The target is a BolA family transcriptional regulator from Alphaproteobacteria, or possibly one domain of it. Its binding site combines a helical surface with a neighboring strand and nearby loops.

Target sequence: MTKGERKKRIEKILIENFKPEHLNIVDDSKSHSGHMEASSDGETHYNIEIESDAFTGKNRIERERMIYKLLEKEFQTGLHALSLKFRN

Starting minibinder, 94 residues: MKKPYKVQILEEYFDKKTGEWKTETAEVTLEIDAEEKKFSKEFYLNLAEEALSEGLNLKADNVKLFPFEGTPDMISFPLLFDNGNRVWILAEKQ

Predicted starting complex, target first:
């Protein structure tokens, strides 16, 4: 697995499905090394900051569901956690 | 010290009778001690068990927890059941 491939896949998926006005994705795996899910390979914890018209009128649990369902394959293959910040 | 949280639960399940995926929601108030800063797997499983029991009369059996981030003010995580059903839990400090 080449470094950064999960981040790139996540970025592409979110852009294609939400066409965000703002998107910032940071691999934060090192900050969570004290959590039992931390991985030595990185790419397990991401901070995502996103702003998109697709979220208009949706509450947080609905927004999280939308994102989780798009990224389900990543969770099944090593993504452990997301921290989500919605700017709108 | 335990504090009151508003806990929203969204279940997505497959209804074998209709062949369709359906959703069910619930909202409960739970007393949660999140100030210990121990967001361990056990913490999430205990919260999930209490939320599912009180909100949907379900057991948190045979679930895969995805590791997740939260703050003491807002705790959010999905559960994946062995049968493919999914639950999202969002606990907001009152």
């Amino acid at each position: 697995m080449t470094k950064g491939e999960r981040k790139k896949r996540i970025e592409k998926i979110l852009i294609e499905n939400f066409k965000p006005e703002h998107l910032n994705i940071v691999d934060d795996s090192k900050s969570h090394s004290g959590h039992m899910e931390a991985s030595s390979d990185g790419e397990t914890h991401y901070n995502i900051e996103i702003e998109s018209d697709a979220f208009t009128g949706k509450n947080r649990i609905e927004r999280e569901r939308m994102i989780y369902k798009l990224l389900e394959k990543e969770f099944q293959t090593g993504l452990h956690a997301l921290s989500l910040k919605f700017r709108n | 010290m335990k504090k009151p949280y508003k806990v929203q639960i969204l279940e997505e399940y497959f209804d074998k009778k209709t062949g369709e995926w359906k959703t069910e929601t619930a909202e409960v108030t739970l007393e949660i001690d999140a100030e210990e800063k121990k967001f361990s797997k056990e913490f999430y499983l205990n919260l999930a068990e209490e939320a599912l029991s009180e909100g949907l009369n379900l057991k948190a059996d045979n679930v895969k927890l995805f590791p997740f981030e939260g703050t003491p003010d807002m705790i959010s995580f999905p559960l994946l059941f062995d049968n493919g059903n999914r639950v999202w839990i969002l606990a907001e400090k009152q």

The binder's strands lie against the target's helical residues R60, I61, E64, R65, Y68, K69, E72 and F75, beside the target strand running from A81 to L84. All structures and outcomes here are computed predictions, and none has been measured experimentally. Each trial mutates the baseline, meaning the best design so far, and is compared with it.

## Trial 1: L90V

Binder L90, on strand 5, rests against target R60 and I61. Is L90V predicted to be a help, a hindrance, or neither for binding?

A hindrance. The variant has no reliable bound position, perhaps because the shorter valine cannot reach the nonpolar surface that leucine covers.

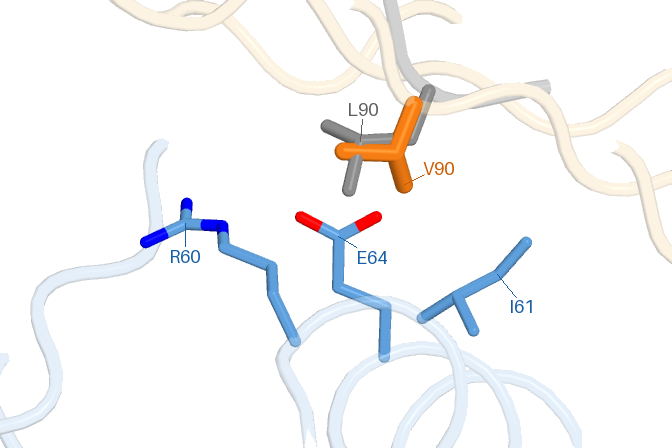
L90V near target R60, I61 and E64, with the old side chain gray, the new one orange and target residues blue. Each close-up shows one of several predicted models, with close polar atoms joined by dashes; only those that persist from model to model count as bonds in the text.

## Trial 2: F66R

Binder F66, on strand 3, sits against target Y68 and F75. Is predicted binding increased, decreased, or unchanged by F66R?

Greatly decreased, with no trustworthy model of the complex. Charged arginine is probably a poor substitute for a nonpolar ring beside two aromatic residues.

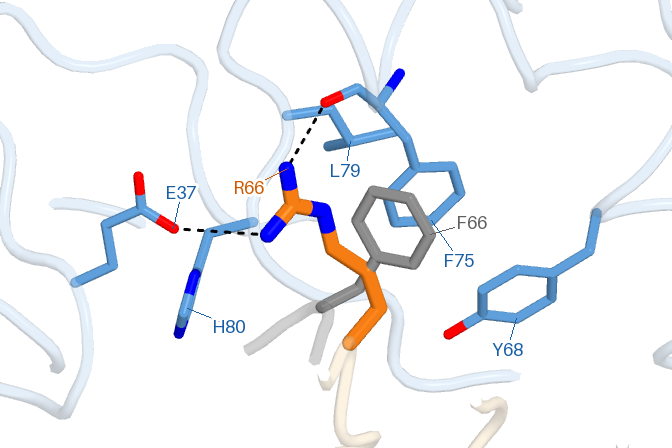
F66R near target Y68, F75, L79 and H80.

## Trial 3: I9K/K41E/P67E/L90E

Binder I9 grazes target I61, and binder P67 grazes target H80 and A81. Binder K41 has no steady partner, while L90 covers target R60 and I61. Would I9K/K41E/P67E/L90E be expected to lose grip?

Yes, its predicted grip loosens sharply, leaving its placement uncertain. A charge beside target I61 may be costly, but no single mutation can be blamed.

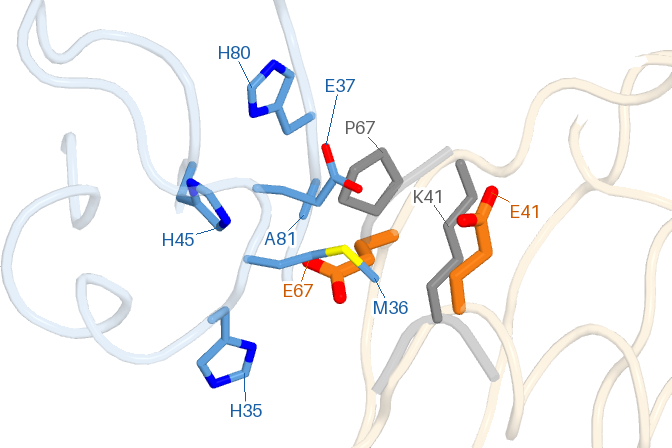
P67E and K41E, overlaid on the baseline pose, near target H35, M36, E37 and H80.

## Trial 4: Q8Y/L10N/P67N/M74Y

Binder Q8 brushes target N59 and I61, and binder P67 brushes target H80 and A81. Binder L10 and M74 lean on target R65 and R60, respectively. Is modelled binding gained or reduced with Q8Y/L10N/P67N/M74Y?

Much reduced, and no dependable arrangement emerges. Disturbed packing along the arginines could contribute, though the four effects cannot be separated.

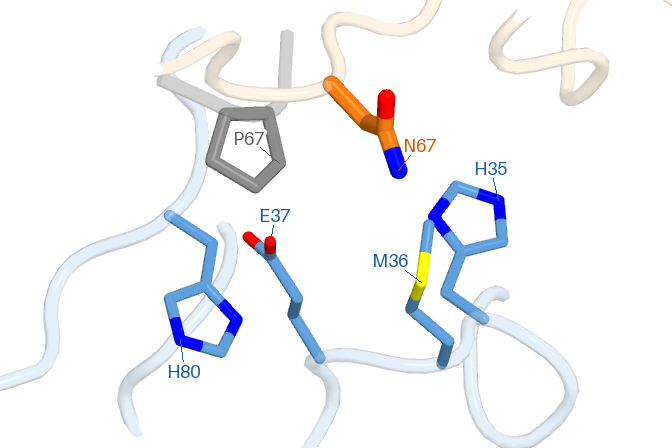
P67N near target H35, M36, E37 and H80.

## Trial 5: S76D

Binder S76, on strand 4, hydrogen-bonds to target E64. True or false: S76D would outperform the baseline in predicted binding?

False, it falls far short and cannot be placed reliably. Aspartate probably replaces a hydrogen-bond donor with a charge that repels the glutamate.

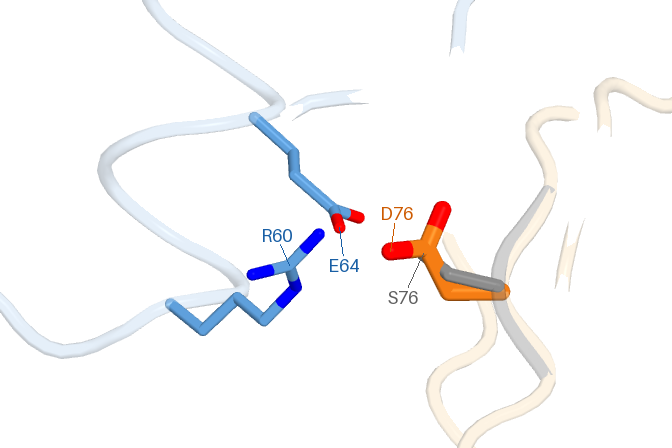
S76D, overlaid on the baseline pose, near target R60 and E64.

## Trial 6: K41I

Binder K41, on helix 1, makes no consistent target contact. Does K41I reduce the binder's predicted hold?

Yes, the hold is reduced in the model, and the bound position becomes uncertain. The contacts do not explain why.

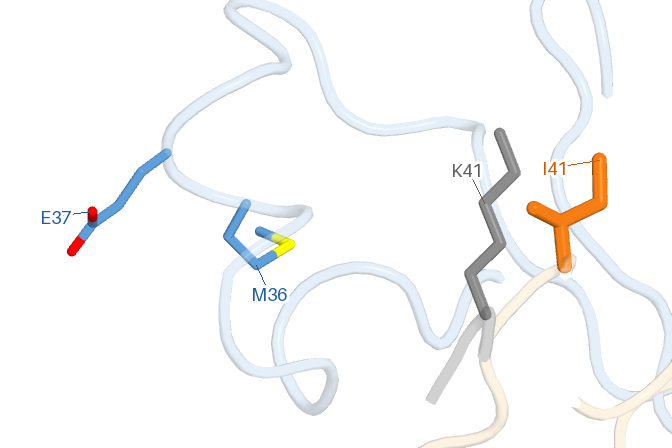
K41I near target M36 and E37.

## Trial 7: E12A/F68T/E69S/R86S

Binder E12 forms salt bridges with target R65 and K69, while binder F68 lacks a steady partner. Binder E69 touches and hydrogen-bonds to target H32. Binder R86 rests on target Y68 and pairs with target E72. What is the computed verdict on E12A/F68T/E69S/R86S: help, hindrance, or neither?

A large hindrance, with no credible bound structure. Removing several salt bridges is a plausible cause, but this trial isolates none of the mutations.

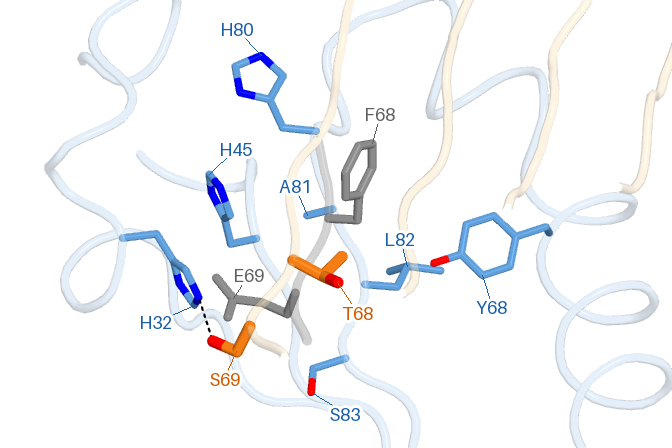
F68T and E69S near target H32, Y68, L82 and S83.

## Trial 8: W88N

Binder W88, on strand 5, spans target I61, R65 and Y68. Does W88N leave predicted binding increased, decreased, or unchanged?

Decreased, and the new contacts are uncertain. Small, polar asparagine presumably cannot cover the surface that the broad ring does.

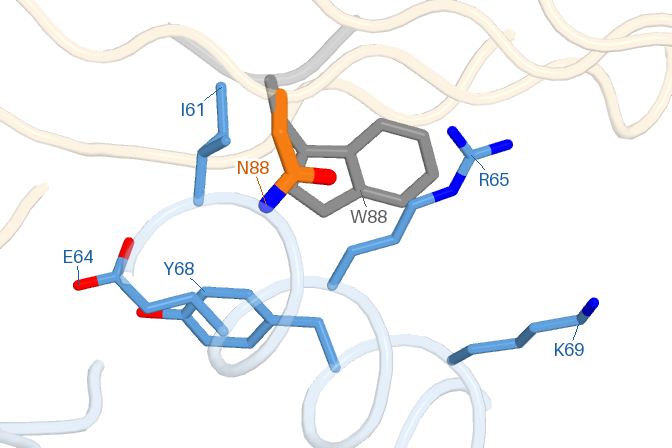
W88N near target I61, R65 and Y68.

## Trial 9: P67D

Binder P67, on strand 3, only skims target H80 and A81. Would the P67D variant lose grip in the model?

Yes, its predicted grip loosens greatly, with no settled placement. Such light contacts hardly explain this. Proline may help shape the strand, or a negative charge may be unwelcome here.

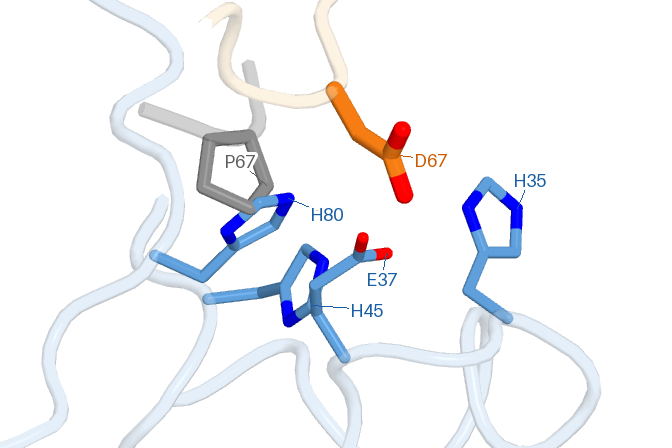
P67D near target H35, E37, H45 and H80.

## Trial 10: E12K

Binder E12, on strand 1, pairs with the positive target residues R65 and K69. Is predicted binding gained or reduced with E12K?

Strongly reduced, and no reliable complex emerges. Reversing the charge likely turns attraction into repulsion.

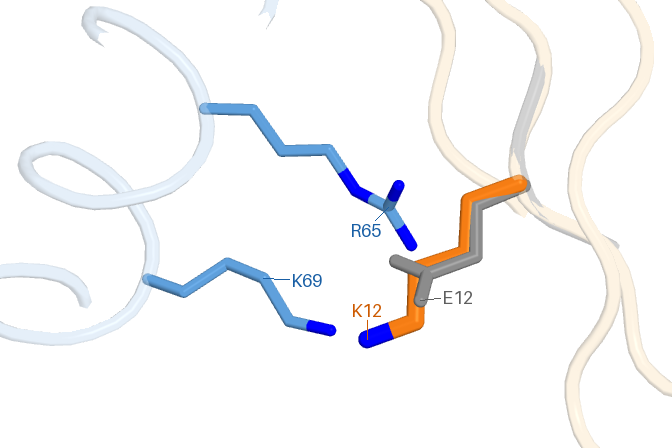
E12K, overlaid on the baseline pose, near target R65 and K69.

## Trial 11: E12A

Binder E12 still bridges target R65 and K69. True or false: E12A alone would beat the baseline in modelled binding?

False, it does far worse, and its position is unresolved. Alanine adds no repulsion, so the salt bridges themselves appear to matter. Their loss could suffice to explain trial 7.

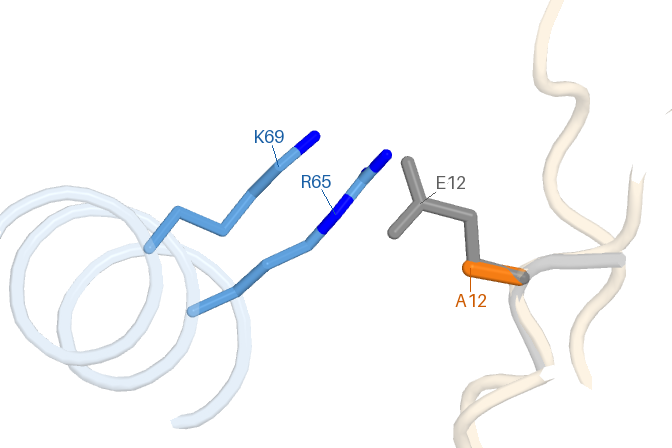
E12A, overlaid on the baseline pose, near target R65 and K69.

## Trial 12: W88V

Binder W88 lies across target I61, R65 and Y68. Does W88V weaken the computed hold on the target?

Yes, severely, leaving no dependable contacts to inspect. Since both valine and asparagine lose ground, this position probably needs a broad, flat side chain, and hydrophobicity alone seems insufficient.

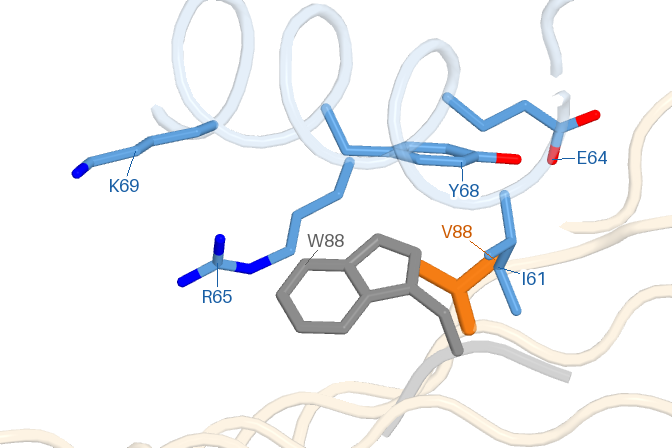
W88V near target I61, R65 and Y68.

## Trial 13: F68W

Binder F68, on strand 3, has no lasting target contact. Should F68W be expected to help binding, hinder it, or do neither?

It is predicted to hinder, and the variant's placement is unclear. The contacts offer no explanation, though the larger ring might crowd its surroundings.

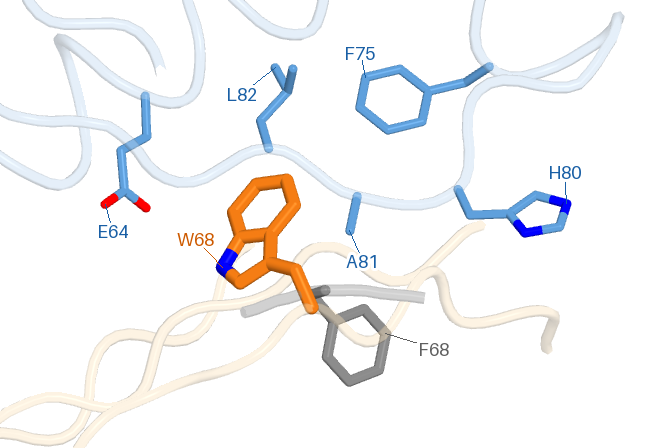
F68W near target E64, F75 and L82.

## Trial 14: F68E

Binder F68 remains without a steady partner. How would you classify predicted binding with F68E: increased, decreased, or unchanged?

Greatly decreased, with no convincing bound arrangement. Glutamate may disrupt nonpolar packing or repel nearby target E64, but no contact establishes either. The starting design is still the baseline.

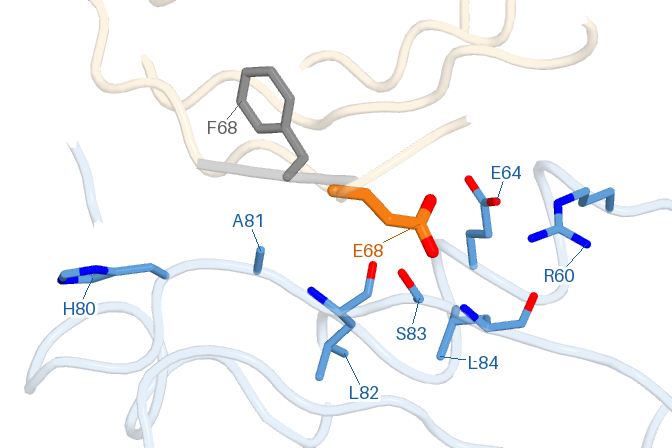
F68E, overlaid on the baseline pose, near target R60, E64, L82 and L84.

## Trial 15: E69H

Binder E69, on strand 3, lies against target H32 and hydrogen-bonds to it. If E69H were made, would its predicted grip loosen?

No, its modelled grip tightens, and E69H joins the baseline. Binder H69 touches target R60 and hydrogen-bonds to the backbone of target L84. Binder F68 gains a backbone-to-backbone hydrogen bond with that same leucine, and binder P67 settles against target M36 and A81. The gain likely comes from strand 3 pairing with the target's strand.

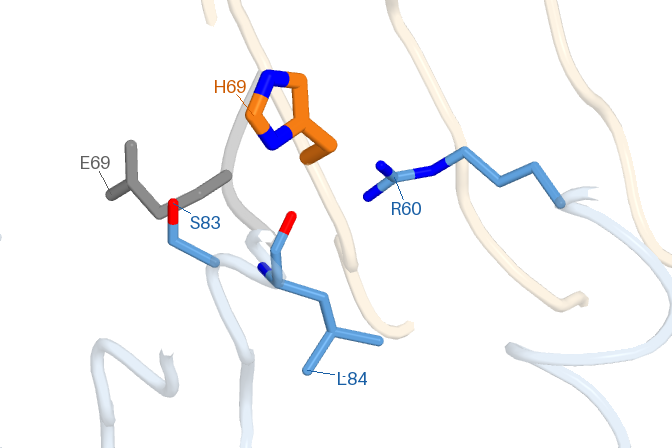
E69H, with the earlier binder overlaid on the new pose, near target R60, S83 and L84.

## Trial 16: F68L

Binder F68 now contacts target E64, Y68, F75, L82 and L84, besides making its backbone bond. Is computed binding gained or reduced with F68L?

Gained, so F68L is carried forward. Leucine keeps the backbone bond and nestles against target E64 and L82. Binder E12 gains packing with target R65, while binder R86 loses it with target Y68. A smaller nonpolar side chain may fit the strand junction more easily, despite touching less.

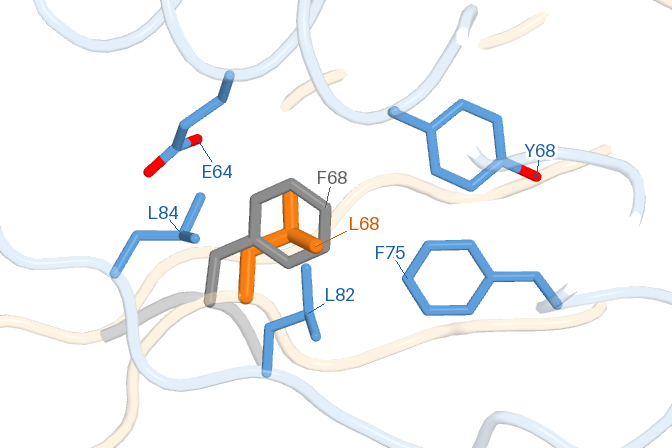
F68L near target E64, Y68, F75, L82 and L84.

## Trial 17: W88F

Binder W88 still covers target I61, R65 and Y68. True or false: W88F would outperform the baseline in predicted binding?

True, and it becomes the baseline. Phenylalanine keeps the same partners. Binder L80 now reaches target E72 and Q76, binder E12 shifts its packing from target R65 to K69, and binder H69 leaves target R60. The smaller ring plausibly preserves aromatic coverage while letting neighboring surfaces approach.

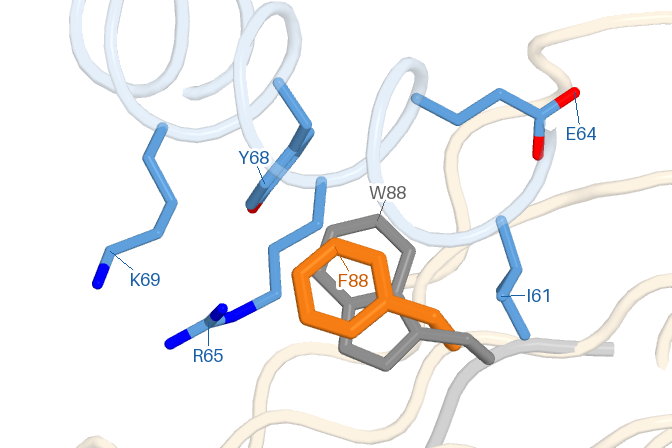
W88F near target I61, R65 and Y68.

## Trial 18: K41R/N57G/M74I/P78A

Binder K41 now grazes target H35 and M36, while binder loop residue N57 has no steady partner. On strand 4, binder M74 meets target R60 and binder P78 meets target Y68. Does K41R/N57G/M74I/P78A reduce the predicted hold?

No, the modelled hold becomes firmer, and all four mutations are kept. Binder I74 and A78 retain those partners, R41 and G57 have no consistent ones, and binder L68 loses its packing with target L82. Adding isoleucine and removing proline might regularize strand 4, but no mutation can be credited individually.

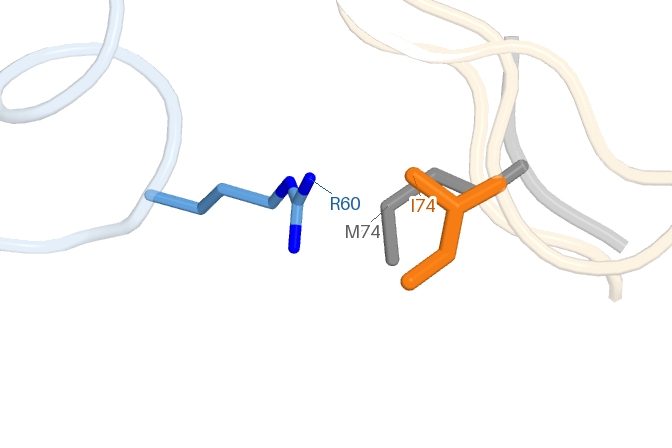
M74I near target R60.

## Trial 19: R41V

Binder R41 has no persistent target contact. Is R41V a predicted help, a hindrance, or neither?

Neither, really, so the baseline keeps R41. Valine also finds no steady partner, which may explain the tie. A like-charge approach between binder R86 and target K69 disappears without evident benefit.

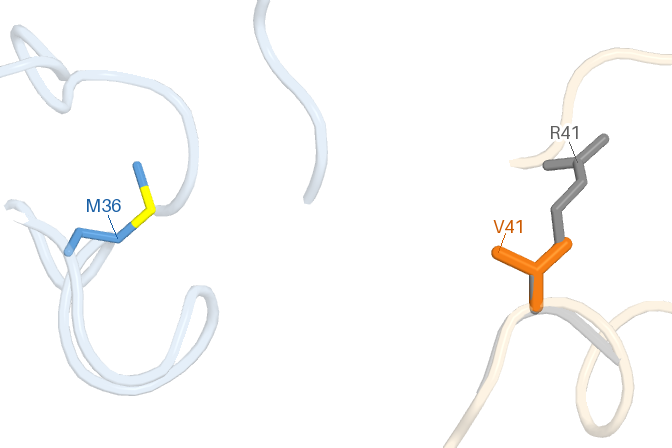
R41V near target M36.

## What the predictions favor

The best design carries K41R/N57G/F68L/E69H/M74I/P78A/W88F. It is predicted to bind far better than the start, with a confidently modelled interface.

Its sequence: MKKPYKVQILEEYFDKKTGEWKTETAEVTLEIDAEEKKFSREFYLNLAEEALSEGLGLKADNVKLFPLHGTPDIISFALLFDNGNRVFILAEKQ

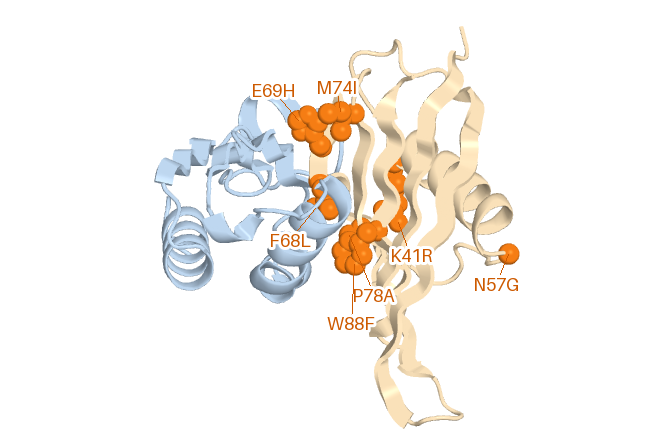
The whole final complex, with the target pale blue, the binder pale orange and side chains that differ from the start as orange spheres.

Against the target's helical surface, the predictions favor phenylalanine at binder position 88, over target I61, R65 and Y68, and an aromatic ring at binder 66, beside target Y68 and F75. Leucine at binder 90 covers target R60 and I61. Binder L10, I74, A78 and L80 extend this packing, though none is tested alone. The favored polar partners are binder E12, for target R65 and K69, and binder S76, for target E64.

Along the target strand, the predictions favor binder P67, a moderately sized nonpolar residue such as L68, and H69. The first two make backbone hydrogen bonds to target L82 and L84, respectively, while the histidine bonds to target S83 and the L84 backbone.

In the binder, they argue against removing or reversing the charge at 12, adding acids at 67, 68 or 76, and placing arginine at 66 or tryptophan at 68. They also disfavor shortening L90 to valine or replacing the ring at 88 with a small side chain.